Student: The target is ribosome-binding factor A from Gammaproteobacteria.

Target sequence: MAQGIDRPRRVGHLIQRQLAEILREELRDEIPGLVSITGVDMSRDLRHATTYVSLIGGNNDGKALIDVLKEHRHSLRSALSRSLNLRFTPEIHFRYDKTIEHGVRLSNLITEANAMRPNDDVDDGA

Starting binder sequence: HPLSPEELIREALAHIRELAKRPGVSREELYFIAEDLKEFLKRQGASEEQIREFVREARALIAQ

This is the structural model for those sequences.
């Protein structure tokens, strides 16, 4: 009986949790900052996992992050296969989460502006 | 140059704030991400006081 999230969504959540741990352990020294997995979209046949990522505490070069993740794709898939005990480990496709990047950038700009306290009402009373 | 713990905390809270706006993200997922961020901040040298403040603010963002 189906009582909750369908199988692709359940597998996606499992991948999100396991892959986050694997990234933390295997890429700790290669990526300055924290790679945060913001979502995993599973294909209906469970053969493809599109993994959306963001970077915290590093430079905001999404292409560079994706290139590093692709470079380690086989190692990451191997580690995932060992941890999931699934019959087939899906192929992992990395995408940079541009939506969350834009929101975080705007929030940081607002915080910096507030901390500097605008002087637009300065009276030069000469 | 690496960000200070203060700067990292602001970025981490902004990250949670943006994720919390998404209609498909559950509180459980947000707490998982917040815990991951907390451990990262510890490794980057955040003080125990800074960590307690981060946790308090993150929980407030997730609860709303």
């Amino acid at each position: 009986m189906a009582q909750g999230i369908d199988r692709p969504r359940r597998v996606g959540h499992l991948i999100q949790r396991q892959l986050a741990e694997i990234l933390r352990e295997e890429l700790r020294d290669e990526i300055p900052g924290l790679v945060s997995i913001t979502g995993v979209d599973m294909s209906r046949d469970l053969r493809h996992a599109t993994t959306y990522v963001s970077l915290i505490g590093g430079n905001n070069d999404g292409k560079a992050l994706i290139d590093v993740l692709k470079e380690h794709r086989h190692s990451l898939r191997s580690a995932l296969s060992r941890s999931l005990n699934l019959r087939f480990t899906p192929e992992i496709h990395f995408r940079y989460d541009k939506t969350i990047e834009h929101g975080v950038r705007l929030s940081n700009l607002i915080t910096e502006a507030n901390a500097m306290r605008p002087n637009d009402d300065v009276d030069d009373g000469a | 140059h690496p960000l200070s713990p203060e700067e990292l905390i602001r970025e981490a809270l902004a990250h949670i704030r943006e994720l919390a706006k998404r209609p498909g993200v559950s509180r459980e997922e947000l707490y998982f991400i917040a815990e991951d961020l907390k451990e990262f901040l510890k490794r980057q040298g955040a003080s125990e006081e800074q960590i307690r403040e981060f946790v308090r603010e993150a929980r407030a963002l997730i609860a709303q």

Every structure and outcome we discuss is a computational prediction, not a measurement.

The first mutant has asparagine in place of Arg10 and glutamine in place of Glu29. The binder's Arg10 grazes target Asn108 and Thr111, while Glu29 hydrogen-bonds to target His13. Do these changes compromise recognition?

Tutor: No, predicted recognition improves, and this becomes the baseline. Asn10 only brushes Asn108, but Gln29 lies against His13 and hydrogen-bonds to both it and target Gln16. An amide can donate as well as accept hydrogen bonds, which may suit these neighbours, though this mutant cannot separate the two changes.

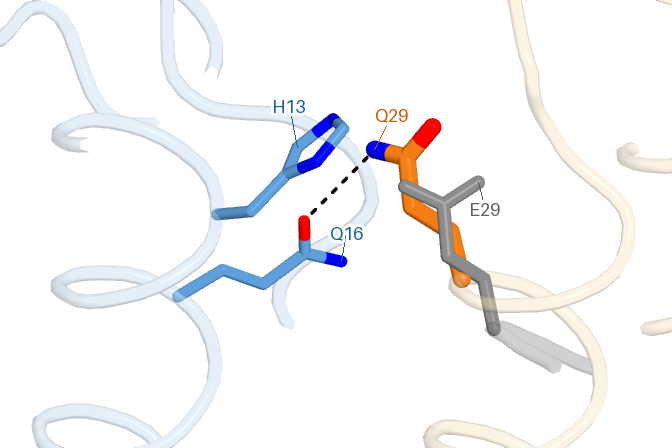
Glutamine in place of Glu29 beside target His13 and Gln16, with the old side chain gray, the new one orange and target residues blue. Each close-up shows one of several predicted models, with close polar atoms joined by dashes; the text counts only contacts that most of the models share.

Student: Binder Glu11 rests against target Ile56 and Val104 and hydrogen-bonds to the Gly57 backbone, while Glu18 contacts target Gly103. If the baseline acquires aspartate in place of Glu11 and phenylalanine in place of Glu18, which way does binding move?

Tutor: Sharply downward, the predictions say. Phe18 spreads over target Thr99, Ile100 and Gly103, but Asp11 loses the backbone bond and binder Gln29 loses its bond to His13. Aspartate may be too short, although the bulky ring could share the blame.

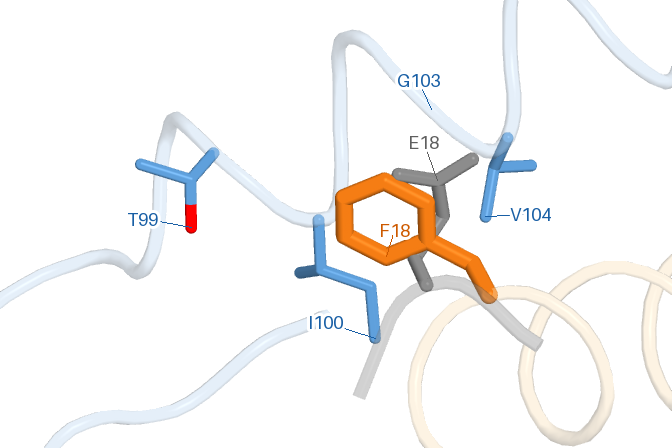
Phenylalanine in place of Glu18, with target Thr99, Ile100, Gly103 and Val104.

Student: Binder Leu37 sits against target Leu34 and Ile56, and Arg56, in the binder's third helix, has no lasting contact. Do phenylalanine in place of Leu37 and proline in place of Arg56 leave binding intact?

Tutor: No, they impair predicted binding. Phe37 keeps both partners and adds target Ser36, but binder Asp36 comes away from Leu34. The ring may crowd this patch, or proline may disturb its helix.

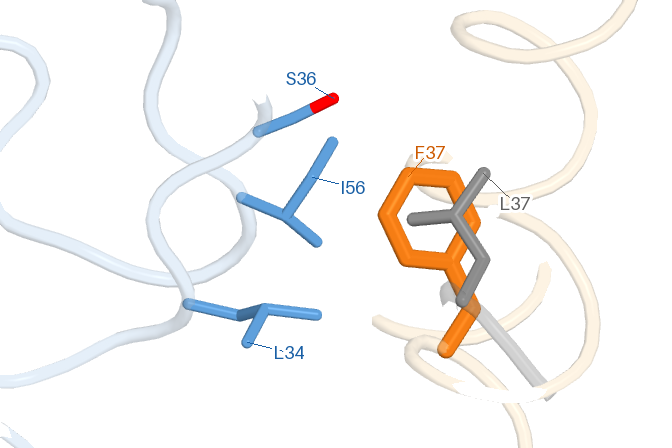
Phenylalanine in place of Leu37, with target Leu34, Ser36 and Ile56.

Student: Next come leucine in place of Glu28, which skims target Arg17, and isoleucine in place of Phe40, which covers target Gly33 and Leu34. Is my colleague right that this mutant binds more poorly than the baseline?

Tutor: Yes, far more poorly in the predictions. Leu28 makes no lasting contact, Ile40 retains only Leu34, and binder Glu11 loses Ile56 and its bond to Gly57. A flat ring may cover the exposed backbone at Gly33 better than a branched chain does, but neither change is isolated.

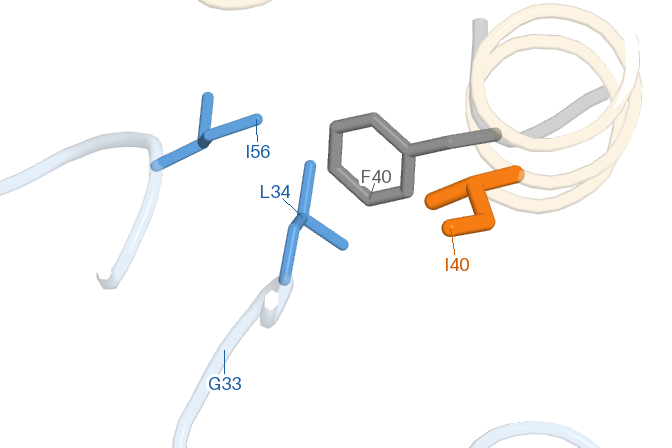
Isoleucine in place of Phe40, with target Gly33, Leu34 and Ile56.

Student: Binder His15 hydrogen-bonds to target Ser36 and nestles against Ile56 and Ile100, while Arg43 lies near the like-charged target Arg24 and Arg28. With arginine in place of His15 and lysine in place of Arg43, is binding preserved, improved or reduced?

Tutor: Greatly reduced, as predicted, and the binder can no longer be placed reliably. There are no new contacts to read. Lysine keeps the charge at position 43, so I suspect the long, charged arginine fits poorly in histidine's partly hydrophobic site.

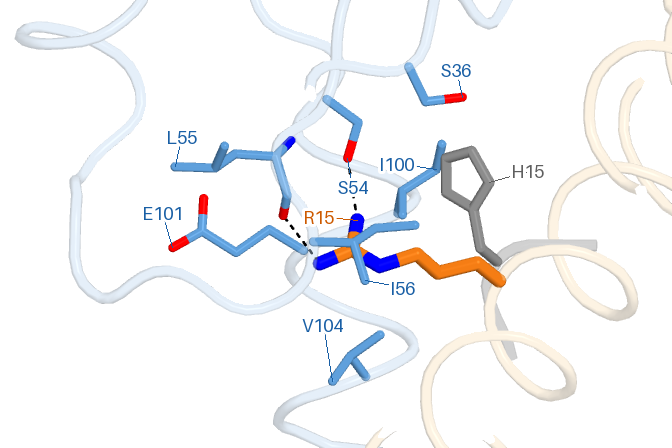
Arginine in place of His15, with target residues including Ser36, Ile56 and Ile100.

Student: Take phenylalanine in place of Leu37 again, at target Leu34 and Ile56, now with glutamate in place of Lys42, which has no regular target partner. Is recognition compromised?

Tutor: Yes, modelled recognition suffers. Glu42 stays off the target. Phe37 again reaches target Ser36, while binder His15 stops nestling against that serine and Asp36 leaves Leu34. Two losses with different companion changes suggest that the ring is too bulky here.

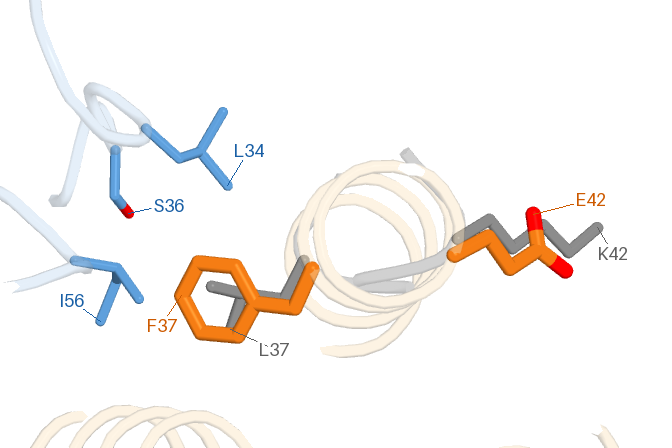
Phenylalanine in place of Leu37, from the mutant with glutamate in place of Lys42, near target Leu34, Ser36 and Ile56.

Student: Binder Ala14 lightly touches target Val104 and Ser107, and Phe32 lies across target Arg17 and Ala20. Where would binding go with isoleucine in place of Ala14 and glutamate in place of Phe32?

Tutor: Most likely a long way down. Ile14 finds no lasting partner. Glu32 forms a salt bridge with Arg17 but gives up Ala20, so an exposed charge pair may be a poor trade for the ring's broad surface. Isoleucine could also contribute.

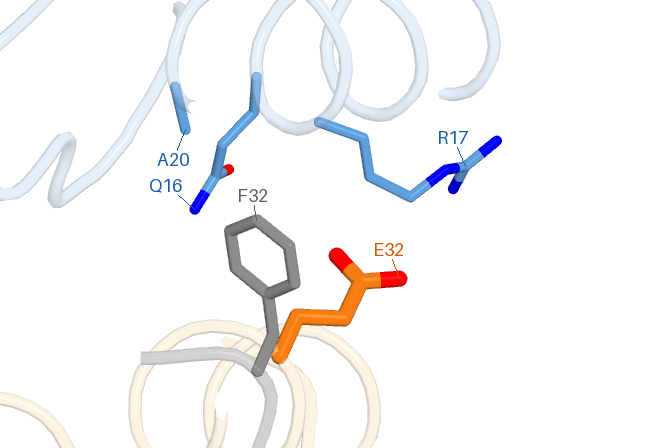
Glutamate in place of Phe32, with target Gln16, Arg17 and Ala20.

Student: Arg22, in a binder loop, forms a salt bridge with target Asp97 and leans on Ile100. Does tyrosine in place of Arg22 leave binding intact?

Tutor: No, predicted binding is severely impaired, and no trustworthy arrangement of the complex emerges. This lone change implicates position 22 directly. Tyrosine cannot supply a positive charge for Asp97, which probably removes an anchor.

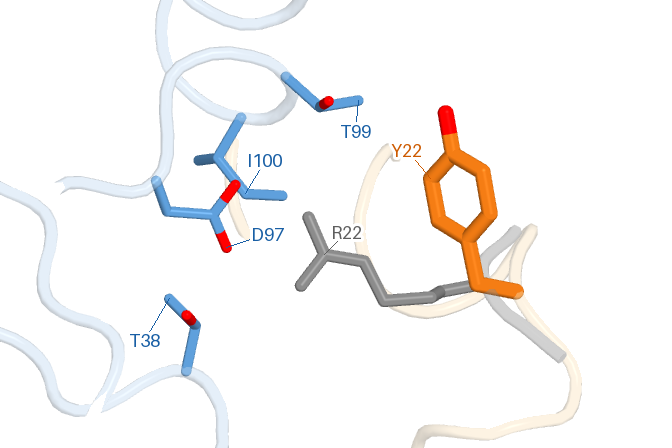
Tyrosine in place of Arg22, overlaid on the baseline's pose, with target Thr38, Asp97, Thr99 and Ile100.

Student: Binder Asp36 makes a salt bridge with target Arg24 and touches Leu34. My colleague thinks glutamate in place of Asp36 weakens binding. Is that true?

Tutor: No, it is predicted to bind more strongly, and it becomes the baseline, with Asn10 and Gln29 retained. Glu36 keeps the salt bridge but leaves Leu34, and the backbone of binder Gly24 gains a hydrogen bond to target Arg9. The extra methylene may let the binder settle more comfortably while holding the charge pair.

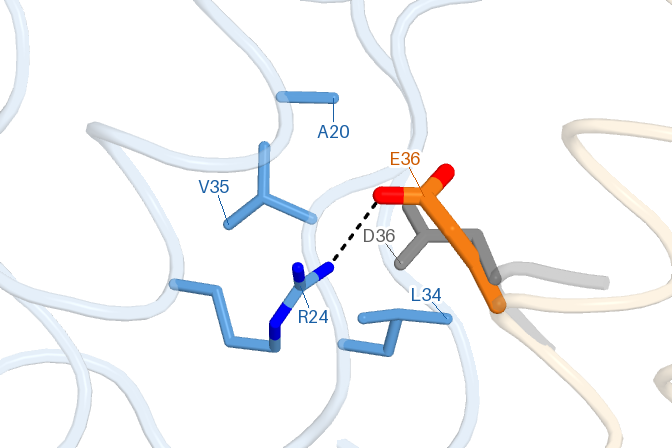
Glutamate in place of Asp36, with target Ala20, Arg24, Leu34 and Val35.

Student: Back to Phe32, over target Arg17 and Ala20. Is binding preserved, improved or reduced with lysine in place of Phe32?

Tutor: Much reduced, by prediction. Lys32 puts a positive charge beside Arg17, and the binder loses its bonds from Gly24 to Arg9 and from Gln29 to His13. Repulsion may matter, but the glutamate mutant also fares badly, so losing the ring is the likelier shared cause.

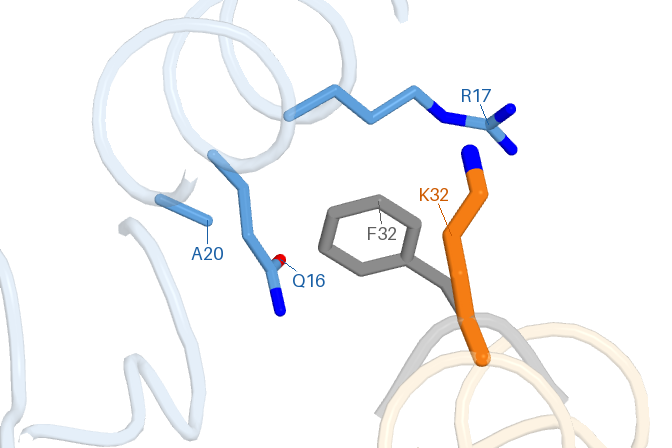
Lysine in place of Phe32, with target Gln16, Arg17 and Ala20.

Student: Binder Glu6 has no lasting contact, while Glu18 rests on target Ile100 and Gly103. Do alanine in place of Glu6 and valine in place of Glu18 compromise recognition?

Tutor: Yes, computed recognition declines. Ala6 stays clear, Val18 adds target Val104, and binder Arg17 bonds to target Ser107. However, binder His15 sits less snugly against Ser36, and Gly24 loses Arg9. As with phenylalanine at position 18, added hydrophobic contact brings no net gain, though the contacts do not settle why.

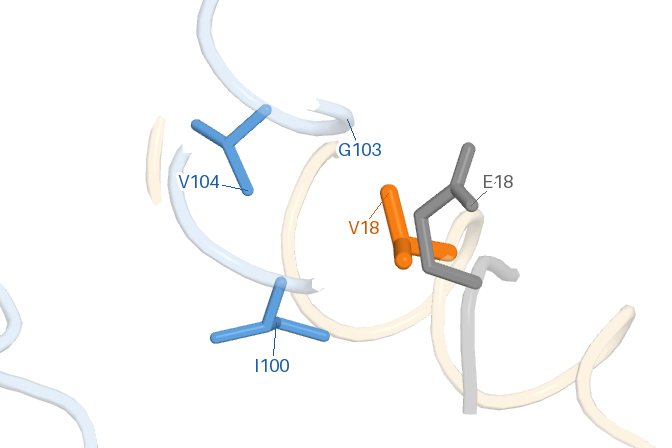
Valine in place of Glu18, with target Ile100, Gly103 and Val104.

Student: Suppose the baseline acquires glutamine in place of His15, which contacts target Ser36, Ile56 and Ile100, and valine in place of Ile33, which brushes target Gln16, Ser36 and Ile37. Which way does binding move?

Tutor: Steeply downward, most likely. Val33 makes the same light contacts. Gln15 keeps the hydrogen bond and both isoleucines but fits less closely against Ser36. Given the arginine mutant too, histidine's shape may matter, although valine could instead loosen the binder's own core.

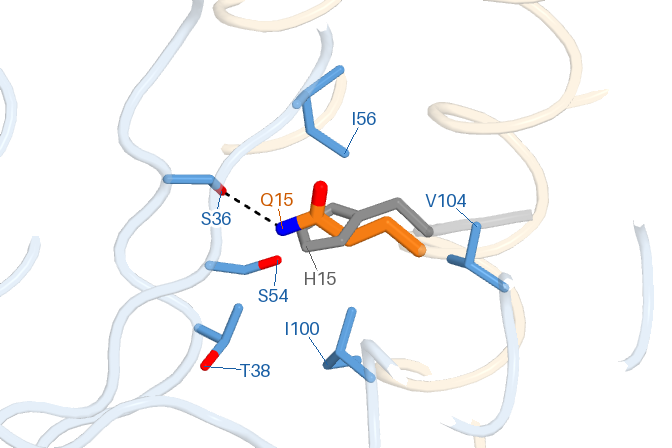
Glutamine in place of His15, with target residues including Ser36, Ile56 and Ile100.

Student: What about alanine in place of Leu37, the partner of target Leu34 and Ile56, with isoleucine in place of Lys42, which stays off the target? Is binding left intact?

Tutor: No, it is predicted to weaken. Ile42 remains out of contact, and Ala37 hardly reaches Leu34 and loses Ile56. A new salt bridge from binder Glu39 to target Arg24 does not compensate. Alanine probably leaves the hydrophobic patch underfilled.

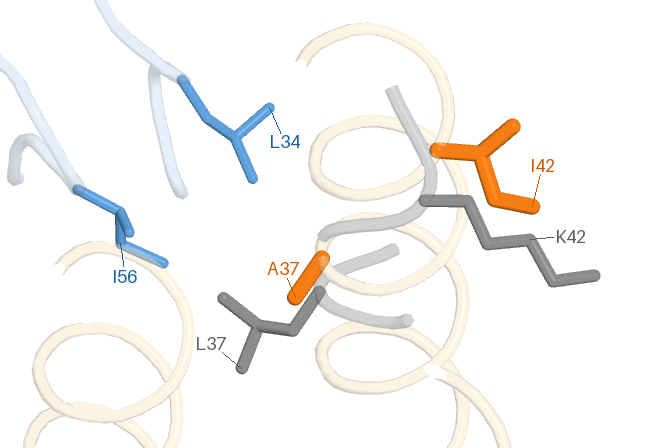
Alanine in place of Leu37, from the mutant with isoleucine in place of Lys42, near target Leu34 and Ile56.

Student: Binder Asn10 now has no consistent target contact. My colleague expects poorer binding with arginine in place of Asn10. Do you agree?

Tutor: No, predicted binding is comparable, and the baseline keeps asparagine. Arg10 reaches target Thr111 to no evident benefit. Since this restores the original residue, the first mutant's gain probably comes from Gln29.

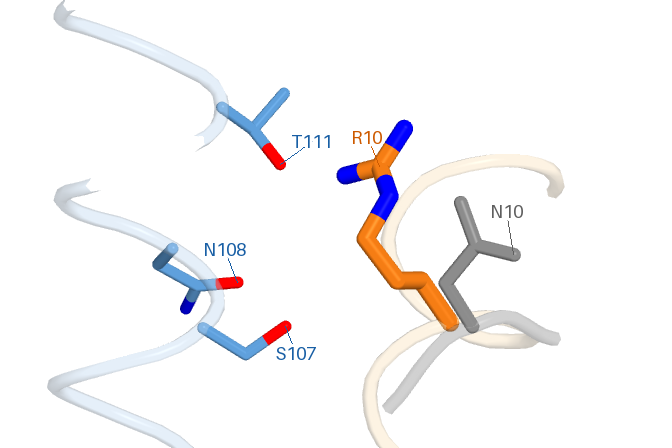
Arginine in place of Asn10, with target Ser107, Asn108 and Thr111.

Student: Binder Ala12 also lacks a lasting target contact. Does serine in place of Ala12 preserve, improve or reduce binding?

Tutor: Predicted binding is preserved, and the baseline stands. Ser12 just grazes target Ile56, so another small residue seems tolerated. Binder Gln29 loses its hydrogen bond to His13, suggesting that this bond alone is not decisive.

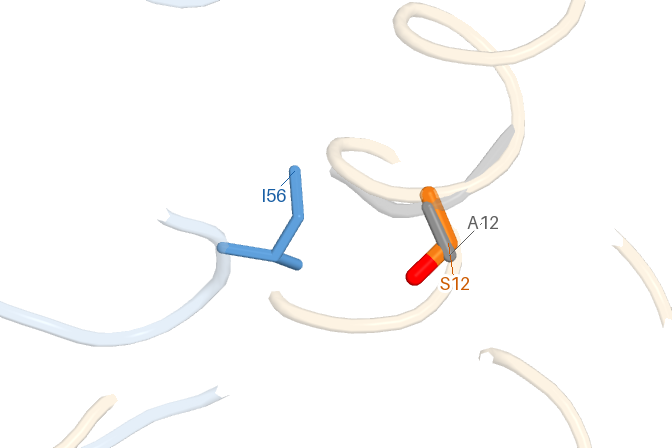
Serine in place of Ala12, with target Ile56.

Student: Binder Glu36 pairs with target Arg24, and Phe40 now covers target Gly33, Leu34 and Ile56. Do arginine in place of Glu36 and tyrosine in place of Phe40 compromise recognition?

Tutor: Yes, the modelled interaction is weaker. Arg36 finds a salt bridge with target Glu21 but sits near the like-charged Arg24, and Tyr40 loses Ile56. Either the repulsion or the poorer hydrophobic coverage could account for it.

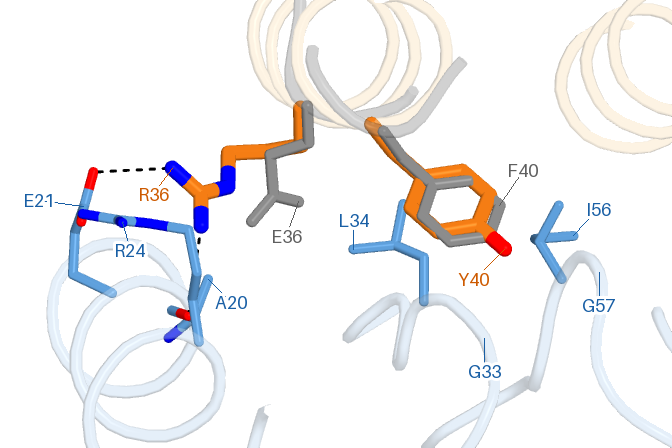
Arginine in place of Glu36 and tyrosine in place of Phe40, with target residues including Glu21, Arg24, Gly33, Leu34 and Ile56.

Student: Binder Glu11 contacts target Ile56, Val104 and the Gly57 backbone, and Glu36 pairs with target Arg24. Where would glutamine in place of Glu11 and histidine in place of Glu36 take binding?

Tutor: Downward, most likely. Gln11 keeps Val104 and the backbone bond but loses Ile56. His36 touches target Ala20 and hydrogen-bonds to Glu21, abandoning Arg24. Both mutants that drop this salt bridge fare worse, which suggests it matters, though each carries a second change.

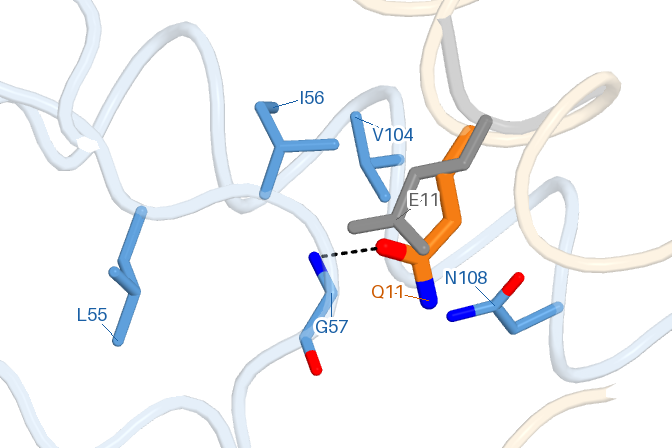
Glutamine in place of Glu11, with target residues including Ile56, Gly57 and Val104.

Student: Does glutamate in place of Leu37, against target Leu34 and Ile56, leave binding intact?

Tutor: No, predicted binding falls drastically, with no dependable placement on the target. Burying a charge against those hydrophobic side chains is probably costly. Together with the phenylalanine and alanine mutants, this points to a medium-sized nonpolar residue.

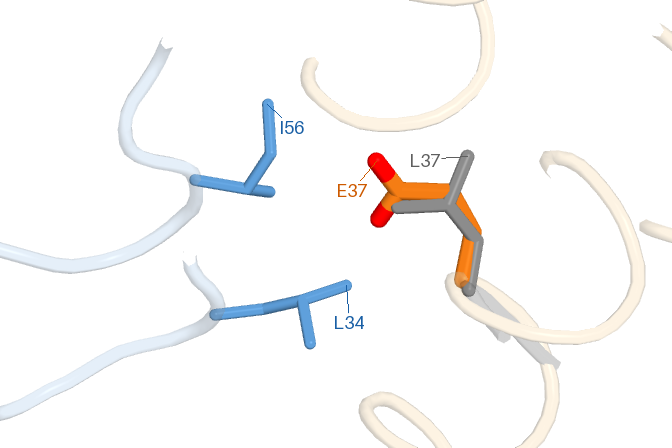
Glutamate in place of Leu37, overlaid on the baseline's pose, with target Leu34 and Ile56.

Student: Which design comes out best overall?

Tutor: The baseline carrying Asn10, Gln29 and Glu36. Its predicted binding is far better than the starting binder's, and its interface is modelled with confidence.

Final binder sequence: HPLSPEELINEALAHIRELAKRPGVSREQLYFIAEELKEFLKRQGASEEQIREFVREARALIAQ

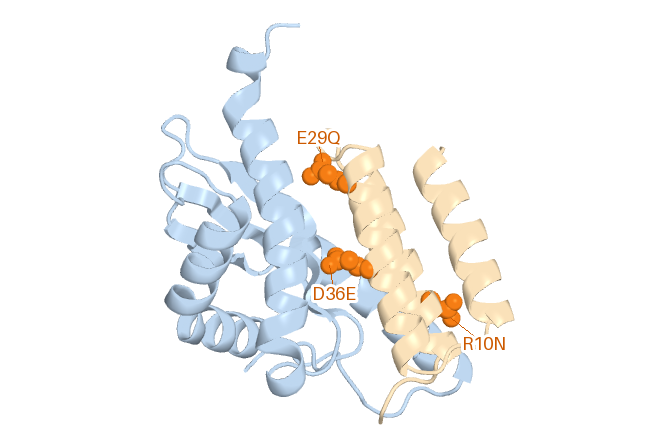
The final complex, with the target pale blue, the binder pale orange and side chains that differ from the start as orange spheres.

Student: What does this target want from a binder?

Tutor: The predictions favor nonpolar cover with well-placed charges around it. The clearest cases are binder Leu37 against target Leu34 and Ile56, the ring of Phe32 over target Arg17 and Ala20, the positive Arg22 at target Asp97, and glutamate rather than aspartate at position 36, facing target Arg24. A neutral amide at position 29 seems to suit target His13 and Gln16.

Paired changes give less certain support to the binder's compact His15 at target Ser36, long Glu11 reaching the Gly57 backbone, Glu18 beside Ile100 and Gly103, and aromatic Phe40 over Gly33 and Leu34. Binder positions 10 and 12 tolerate the alternatives tried.

The predictions argue against charges at binder positions 32 and 37, a larger or smaller side chain at 37, and giving up the salt bridges at 22 and 36. An added contact often fails to repay one lost elsewhere.